# A minibinder on the helix and strand of a YrbI family phosphatase

## The starting design

Our starting design was a minibinder of 67 residues, modelled with its first helix and first strand lying against a YrbI family phosphatase from Bacteroidales. Every structure and every change in binding described here was predicted by computation, not observed in an experiment.

The target sequence: MSSIAYDLTRIRAVAFDVDGVLSPSTIPMSNDGIPQRMANIKDGYALQLAARLGLKIVIITGANTPALLTRYSTLGIHDIYLKASHKLPVLEQWMKENGLEPHEVAYCGDDIPDIPAMKAVGLAVAPRDAAVEVRDLASYISPFNGGYGVARDLIEQILKAKGQWLADAEAFGW

The starting binder: SIAFYRRVFAPTFARLRLGETMVVRFYVFDEDADEPDENGDAPLIKTNFTLRRDPAGAVSLEIVESR

Modelled complex:
């Protein structure tokens, strides 16, 4: 079991890409050619718990579907950026609006468009099946493939470091 | 439209506590705009959805869009 070589108690915010991170890189298509993204249930538990505990979470994706609004707003995630062709400007604006310094932010990305944003944070994270250039850049490579527990893995470790995992009775509902 | 987003957020409304307000910030780059911003970039459309569940359980949705 790898641990993250970073002081996770400093992390106040986490940014996630969707495709290849919160959903697998291979995505079913509907008959109308619309990508049918998947959602990992164990990620959902961790995301909702983290949001309730005040960890700031942002979704930044090139994807353009209202299903993402439904999925992540239900978990208590307030900041959802769709159609983001360039991730870094979005991330920088969001960090500025929230008074966040790079050392307080983790970014999880899997492919070439994520690289500028990953360079801009203190903790760059990649799924196991991320592009080689992204894995080479990452400070932490999750043992999970994108869509199969990466967000759960990262958030669980952050909350454990802060003493917030299994910390009260709210942990046993969702 | 309001009706469309009320359907999008229906599960989220069901999870709000009585008396709770939640603001969802939904930002989209308008890649189809005819006029870029002053730096030549696609303009950012910022939509704030304010979801409310009053003490009686009634829900309301406010939508504010800006550039």
């Amino acid at each position: 079991m790898s641990s993250i070589a970073y002081d996770l108690t400093r992390i106040r915010a986490v940014a996630f890409d969707v495709d290849g991170v919160l959903s697998p890189s291979t995505i079913p298509m509907s008959n109308d050619g619309i990508p049918q993204r998947m959602a990992n249930i164990k990620d959902g538990y961790a995301l909702q718990l983290a949001a309730r505990l005040g960890l700031k979470i942002v979704i930044i994706t090139g994807a353009n579907t209202p299903a993402l609004l439904t999925r992540y707003s239900t978990l208590g995630i307030h900041d959802i950026y769709l159609k983001a062709s360039h991730k870094l400007p979005v991330l920088e604006q969001w960090m500025k609006e929230n008074g966040l310094e790079p050392h307080e932010v983790a970014y999880c990305g899997d492919d070439i468009p994520d690289i500028p944003a990953m360079k801009a944070v203190g903790l760059a994270v990649a799924p196991r099946d991320a592009a080689v250039e992204v894995r080479d850049l990452a400070s932490y490579i999750s043992p999970f493939n994108g869509g199969y527990g990466v967000a759960r893995d990262l958030i669980e470790q952050i909350l454990k470091a802060k003493g917030q995992w299994l910390a009260d009775a709210e942990a046993f509902g969702w | 439209s309001i009706a469309f987003y009320r359907r999008v957020f229906a599960p989220t409304f069901a999870r709000l506590r009585l008396g709770e307000t939640m603001v969802v910030r939904f930002y989209v780059f308008d890649e189809d705009a005819d006029e870029p911003d002053e730096n030549g970039d696609a303009p950012l459309i910022k939509t704030n959805f304010t979801l409310r569940r009053d003490p009686a359980g009634a829900v309301s949705l406010e939508i504010v869009e800006s550039r």

Let's begin with the binder's helix. Its F4, Y5, V8, F9 and P11 covered a target helix bearing P66, L69, T70 and S73. Further along, binder T12 hydrogen-bonded to target S73 and T74, and binder R15 to target Q48 and the backbone of T74.

The binder's strand paired with a target strand, binder R25 and Y27 making backbone hydrogen bonds along target H78, I80 and L82. Around that pairing, binder M22, F26, V28 and F29 supplied side-chain packing, while R25 formed salt bridges with target D79 and E97.

## Along the paired strands

The first candidate, F4L+F26W, ranked about the same as the start. The shorter leucine at binder position 4 lost steady contact with target P66, while tryptophan at 26 lay against target L69 and L82, as phenylalanine had. Binder V28 also picked up target L82. Both edits may have mattered little, or their effects may have cancelled. Neither was kept.

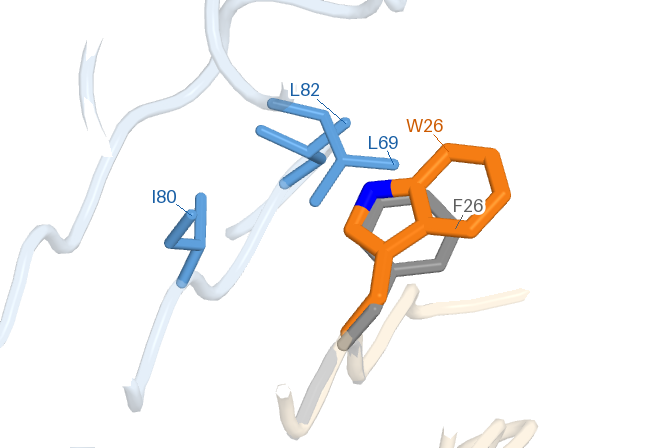
Binder edit F26W beside target L69, I80 and L82, with the old side chain in gray, the new one in orange and the target's residues in blue. The close-ups each come from a single predicted structure, whose polar contacts are dashed; the text goes by what most predictions agree on, which may be fewer bonds.

V23N also left the ranking essentially unchanged. Valine had only grazed target H78, and with asparagine there was a backbone hydrogen bond to that residue. Such a bond needs no particular side chain, which may be why the polar replacement offered no advantage. We stayed with the start.

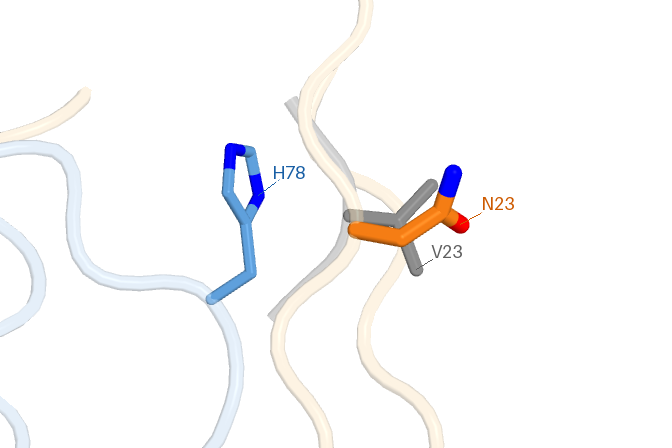
Binder edit V23N beside target H78.

With Y27R, the design ranked higher. Arginine did what tyrosine had done, pairing through its backbone with target I80 and L82 and resting against Y81, so the contacts alone did not explain the gain. One possibility is that a positive charge suited a neighbourhood containing the target's acidic E97. This became the best design so far.

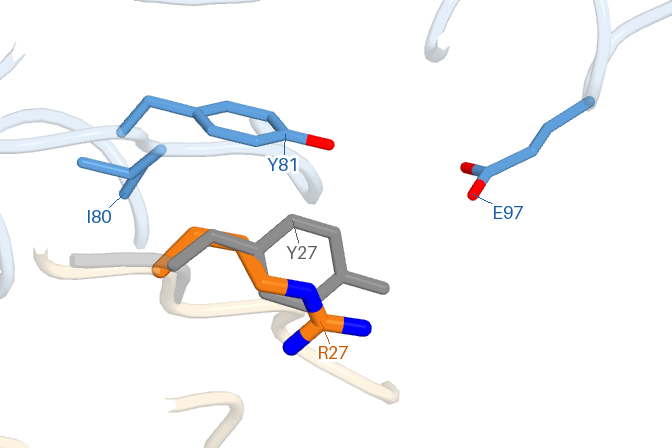
Binder edit Y27R with target I80, Y81 and E97.

## Where helix and strand share the surface

Next, on that new background, came R15V+V23L, which ranked far lower. The binder could no longer be placed reliably on the target, leaving only the old contacts to reason from. Binder R15 had hydrogen-bonded to target Q48 and leaned on T74, and V23 now had a backbone bond to target H78. Valine has neither arginine's reach nor its polar tip, a plausible cause, though the leucine may have contributed. The pair was dropped.

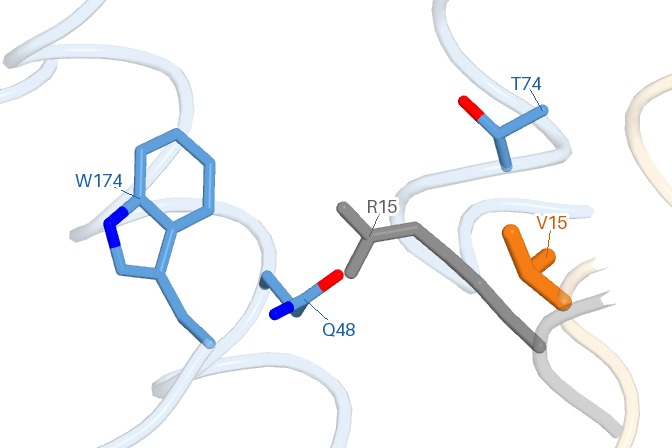
Binder edit R15V with target Q48, T74 and W174.

R25P+F26M likewise ranked far below the best design so far and was discarded, with no dependable bound arrangement to inspect. Binder R25 had paired with the backbone of target H78 and I80 and formed a salt bridge with D79, while F26 had nestled against target L69, I80 and L82. Proline lacks a backbone amide hydrogen, fits strands poorly and carries no charge. That makes it the natural suspect, but it was never tested apart from the methionine.

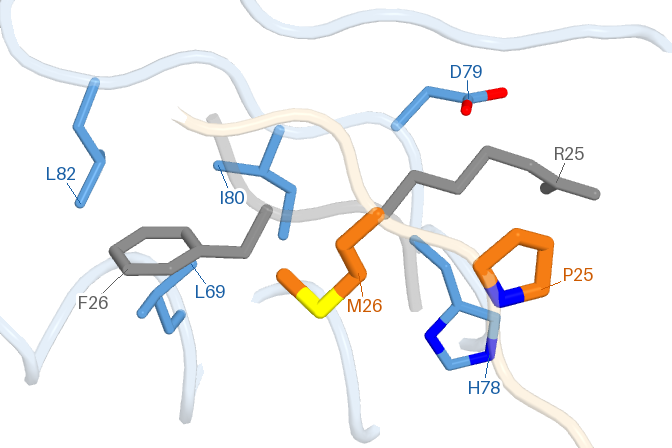
Binder edits R25P+F26M with target L69, H78, D79, I80 and L82.

A single edit in the helix, V8F, ranked far lower too. Valine had sat against target L69 and T70, with a backbone hydrogen bond to T70. With phenylalanine, the binder's placement became uncertain. Probably the ring was too bulky for the space between the helices, and so valine stayed.

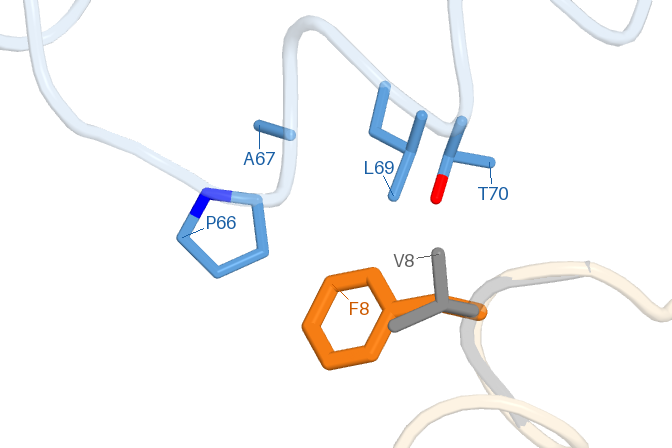
Binder edit V8F with target P66, A67, L69 and T70.

Back on the strand, R27E ranked lower. Glutamate preserved the backbone pairing and the packing against target Y81, and even added a hydrogen bond to that tyrosine. But it brought a negative charge near target E97, and binder T12 lost a hydrogen bond to target T74. Charge repulsion would fit both this result and arginine's earlier advantage over neutral tyrosine. R27 was retained.

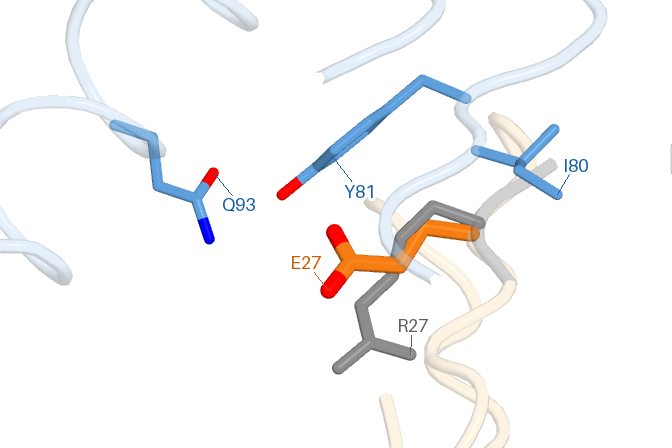
Binder edit R27E with target I80, Y81 and Q93.

The candidate carrying M22Q+F26V ranked higher. Methionine at binder position 22 had spread across target S73, G76 and H78, and glutamine exchanged that packing for a hydrogen bond to the backbone of S73. Valine at 26 gave up target I80 but held L69 and L82, and binder V28 gained contact with L82. Valine's branched side chain favors strands, which may have helped, although this comparison could not separate the edits. Both joined R27 in the best design so far.

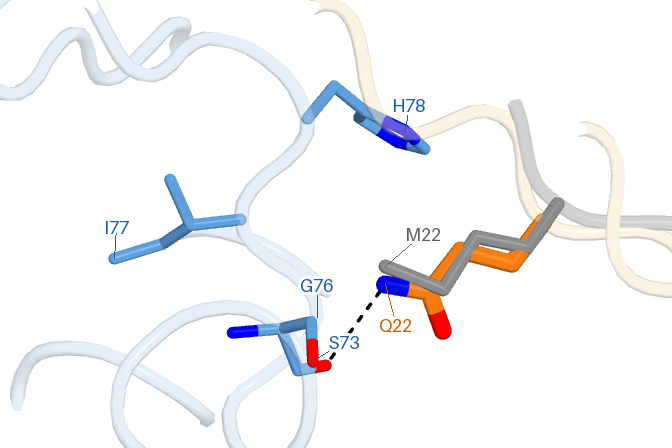
Binder edit M22Q with target S73, G76, I77 and H78.

## The polar end of the helix

P11H+T12S moved the design lower in the ranking. Binder P11 had touched target T70, whereas histidine lay against T74. Serine at 12 still hydrogen-bonded to target S73 and the backbone of T74, but lost threonine's packing on both and its bond to the T74 side chain. Nearby, binder Q22 and V23 lost their hydrogen bonds to the target, while new contacts formed with target H78 and L82. Threonine's methyl group may have made for a snugger fit, or replacing proline may have altered the helix. Neither edit went forward.

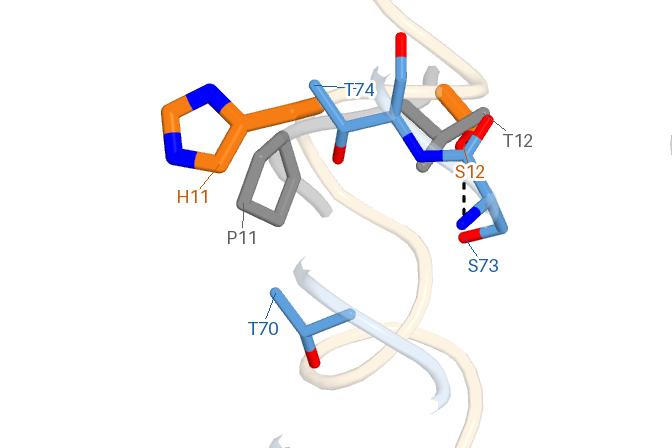
Binder edits P11H+T12S with target T70, S73 and T74.

R15E+V23T also ranked lower. You might have expected glutamate to help, since binder R15 had been close to the positive target R52. Yet no salt bridge appeared, and glutamate only brushed target T74, where arginine had packed and bonded to the backbone. Threonine at 23 lost the backbone bond to target H78, and binder Q22 shifted from target S73 to H78. The lost contacts seemingly outweighed any relief of repulsion, and the candidate was set aside.

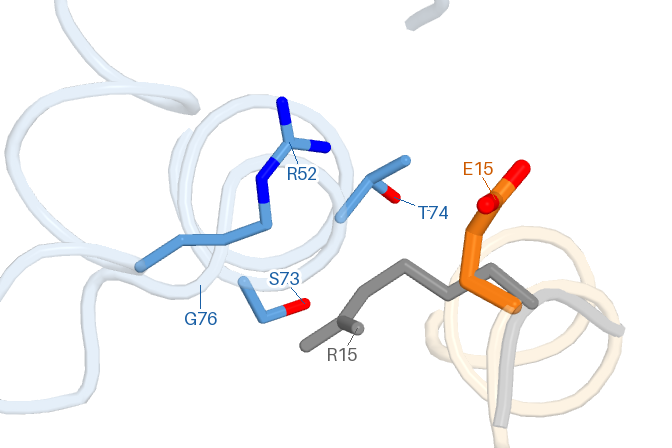
Binder edit R15E with target R52, S73, T74 and G76.

For R15L+V24E, the ranking was far lower, and no trustworthy complex emerged. Leucine could not supply arginine's side-chain hydrogen bond to the backbone of target T74. Glutamate, meanwhile, put a charge where binder V24 had rested against target S73. Either could have unsettled the interface, and both were left behind.

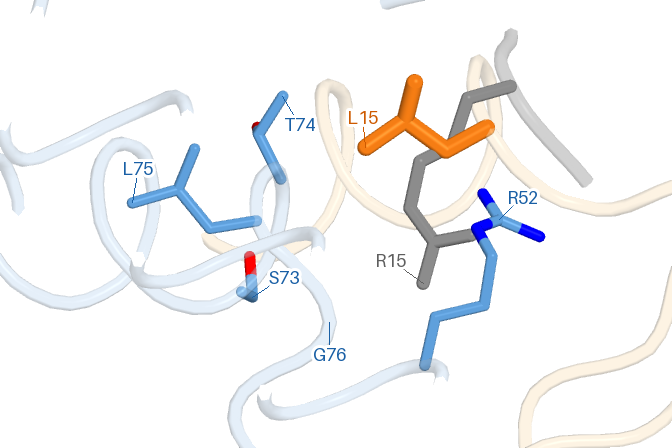
Binder edit R15L, laid onto the earlier design's pose, with target R52, S73, T74, L75 and G76.

## Around the rim of the interface

At the far end of the binder's strand, F29M ranked higher. Phenylalanine had contacted target A84 and V90. Methionine kept A84, let go of V90 and made a backbone hydrogen bond with target L82. Elsewhere, binder D41 met target P89, and binder L44 met target Y81. A flexible, slimmer side chain perhaps let the strands pair further along. M29 was carried forward into the best design so far.

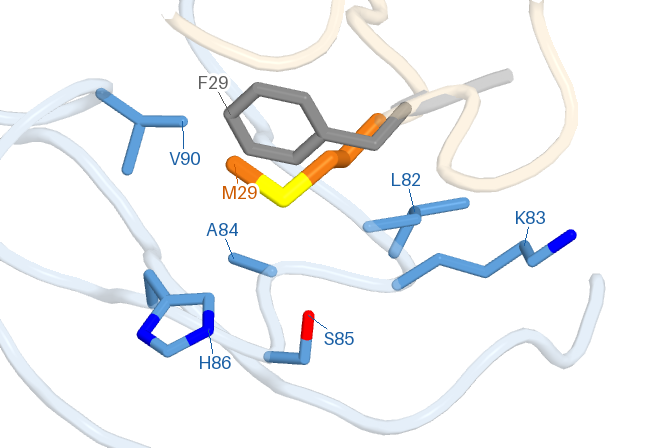
Binder edit F29M with target L82, K83, A84, S85, H86 and V90.

D41Y, in a binder loop, ranked about level with that design. Tyrosine touched target P89 just as aspartate had, suggesting that this contact cared little about size or charge. Aspartate remained.

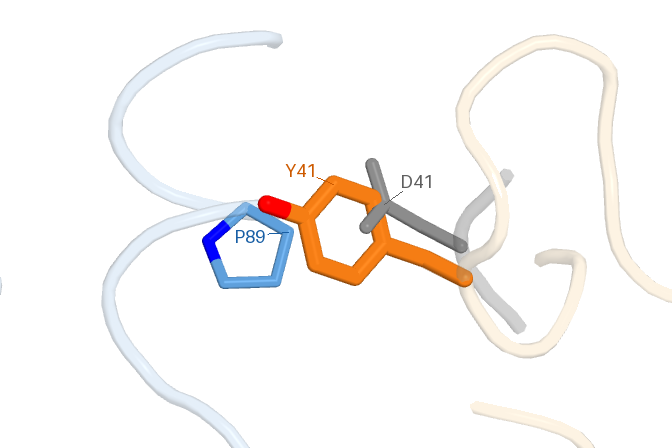
Binder edit D41Y beside target P89.

Then M29Y ranked lower. Tyrosine lay against target K83, A84 and V90, but the backbone bond to L82 disappeared, as did the contact between binder L44 and target Y81. Notice the resemblance to phenylalanine: both rings reached V90, and both lacked that backbone bond. Strand pairing appeared to be worth more here than broader packing, and methionine stayed.

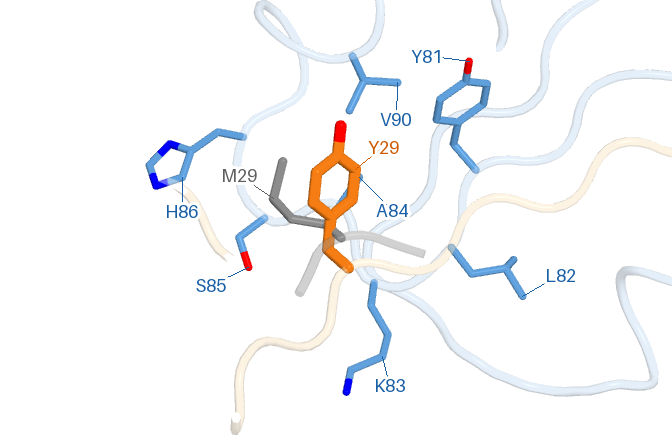
Binder edit M29Y with target Y81, L82, K83, A84 and V90 among the surrounding residues.

The pair R15M+K46Y came out lower than the best design so far. Methionine at 15 made only glancing contact with target Q48, giving up arginine's hydrogen bonds to Q48 and the backbone of T74. On the binder's second strand, tyrosine at 46 gained a hydrogen bond to target Q93, but removed a lysine that had been just within reach of the acidic E97. Losing arginine's bonds was a likely cost, though losing the lysine could also have mattered. Neither edit was adopted.

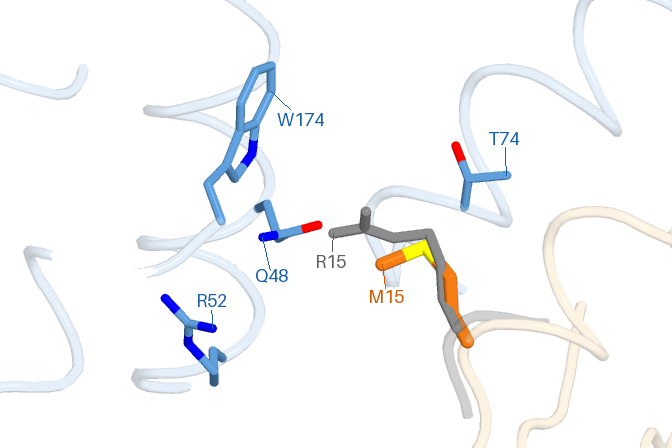
Binder edit R15M with target Q48, R52, T74 and W174.

Q22M, which restored the original residue, made no appreciable difference to the ranking. The hydrogen bond to the backbone of target S73 gave way to the earlier packing on S73, G76 and H78. Since either residue served, the gain from M22Q+F26V probably owed more to the valine, with the caution that position 29 had changed in between. Glutamine was kept.

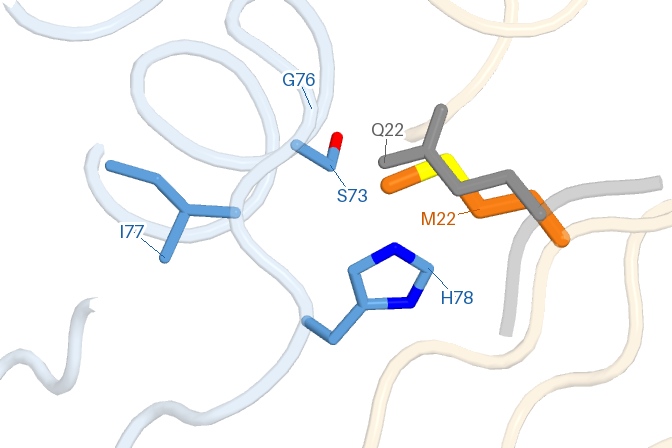
Binder edit Q22M with target S73, G76, I77 and H78.

## The whole interface

The best design overall carried M22Q+F26V+Y27R+F29M. It ranked far higher than the start, and its interface was predicted with confidence.

Its sequence: SIAFYRRVFAPTFARLRLGETQVVRVRVMDEDADEPDENGDAPLIKTNFTLRRDPAGAVSLEIVESR

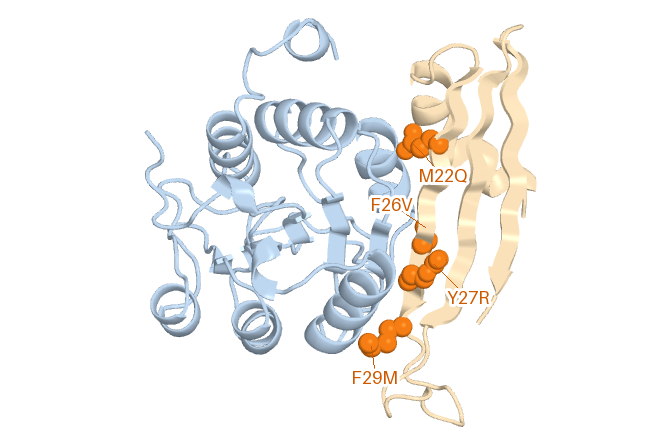
The whole final complex, with the target in pale blue, the binder in pale orange and the side chains that differ from the start as orange spheres.

So what did this target want from a binder? The predictions favored a strand whose backbone paired with target H78, I80 and L82. Along that binder strand, they favored arginine at 25 facing target D79, a hydrophobic residue at 26, where valine sufficed, a positive side chain at 27 and flexible methionine at 29. Binder positions 22 and 41 accepted the alternatives tried.

On the binder's helix, the highest-ranked designs kept a small hydrophobic V8 against target L69, P11 and T12 against target T70, S73 and T74, and a long hydrogen-bond donor, R15, reaching target Q48 and T74. Every candidate that replaced R15 ranked lower, although each carried a second edit.

The predictions argued against a bulky ring at binder position 8, a negative charge at 27 and aromatic rings at 29. Less directly, through paired edits, they also argued against glutamate at 24 and proline at 25. Overall, they favored side chains that left the helix closely seated and the strands fully paired.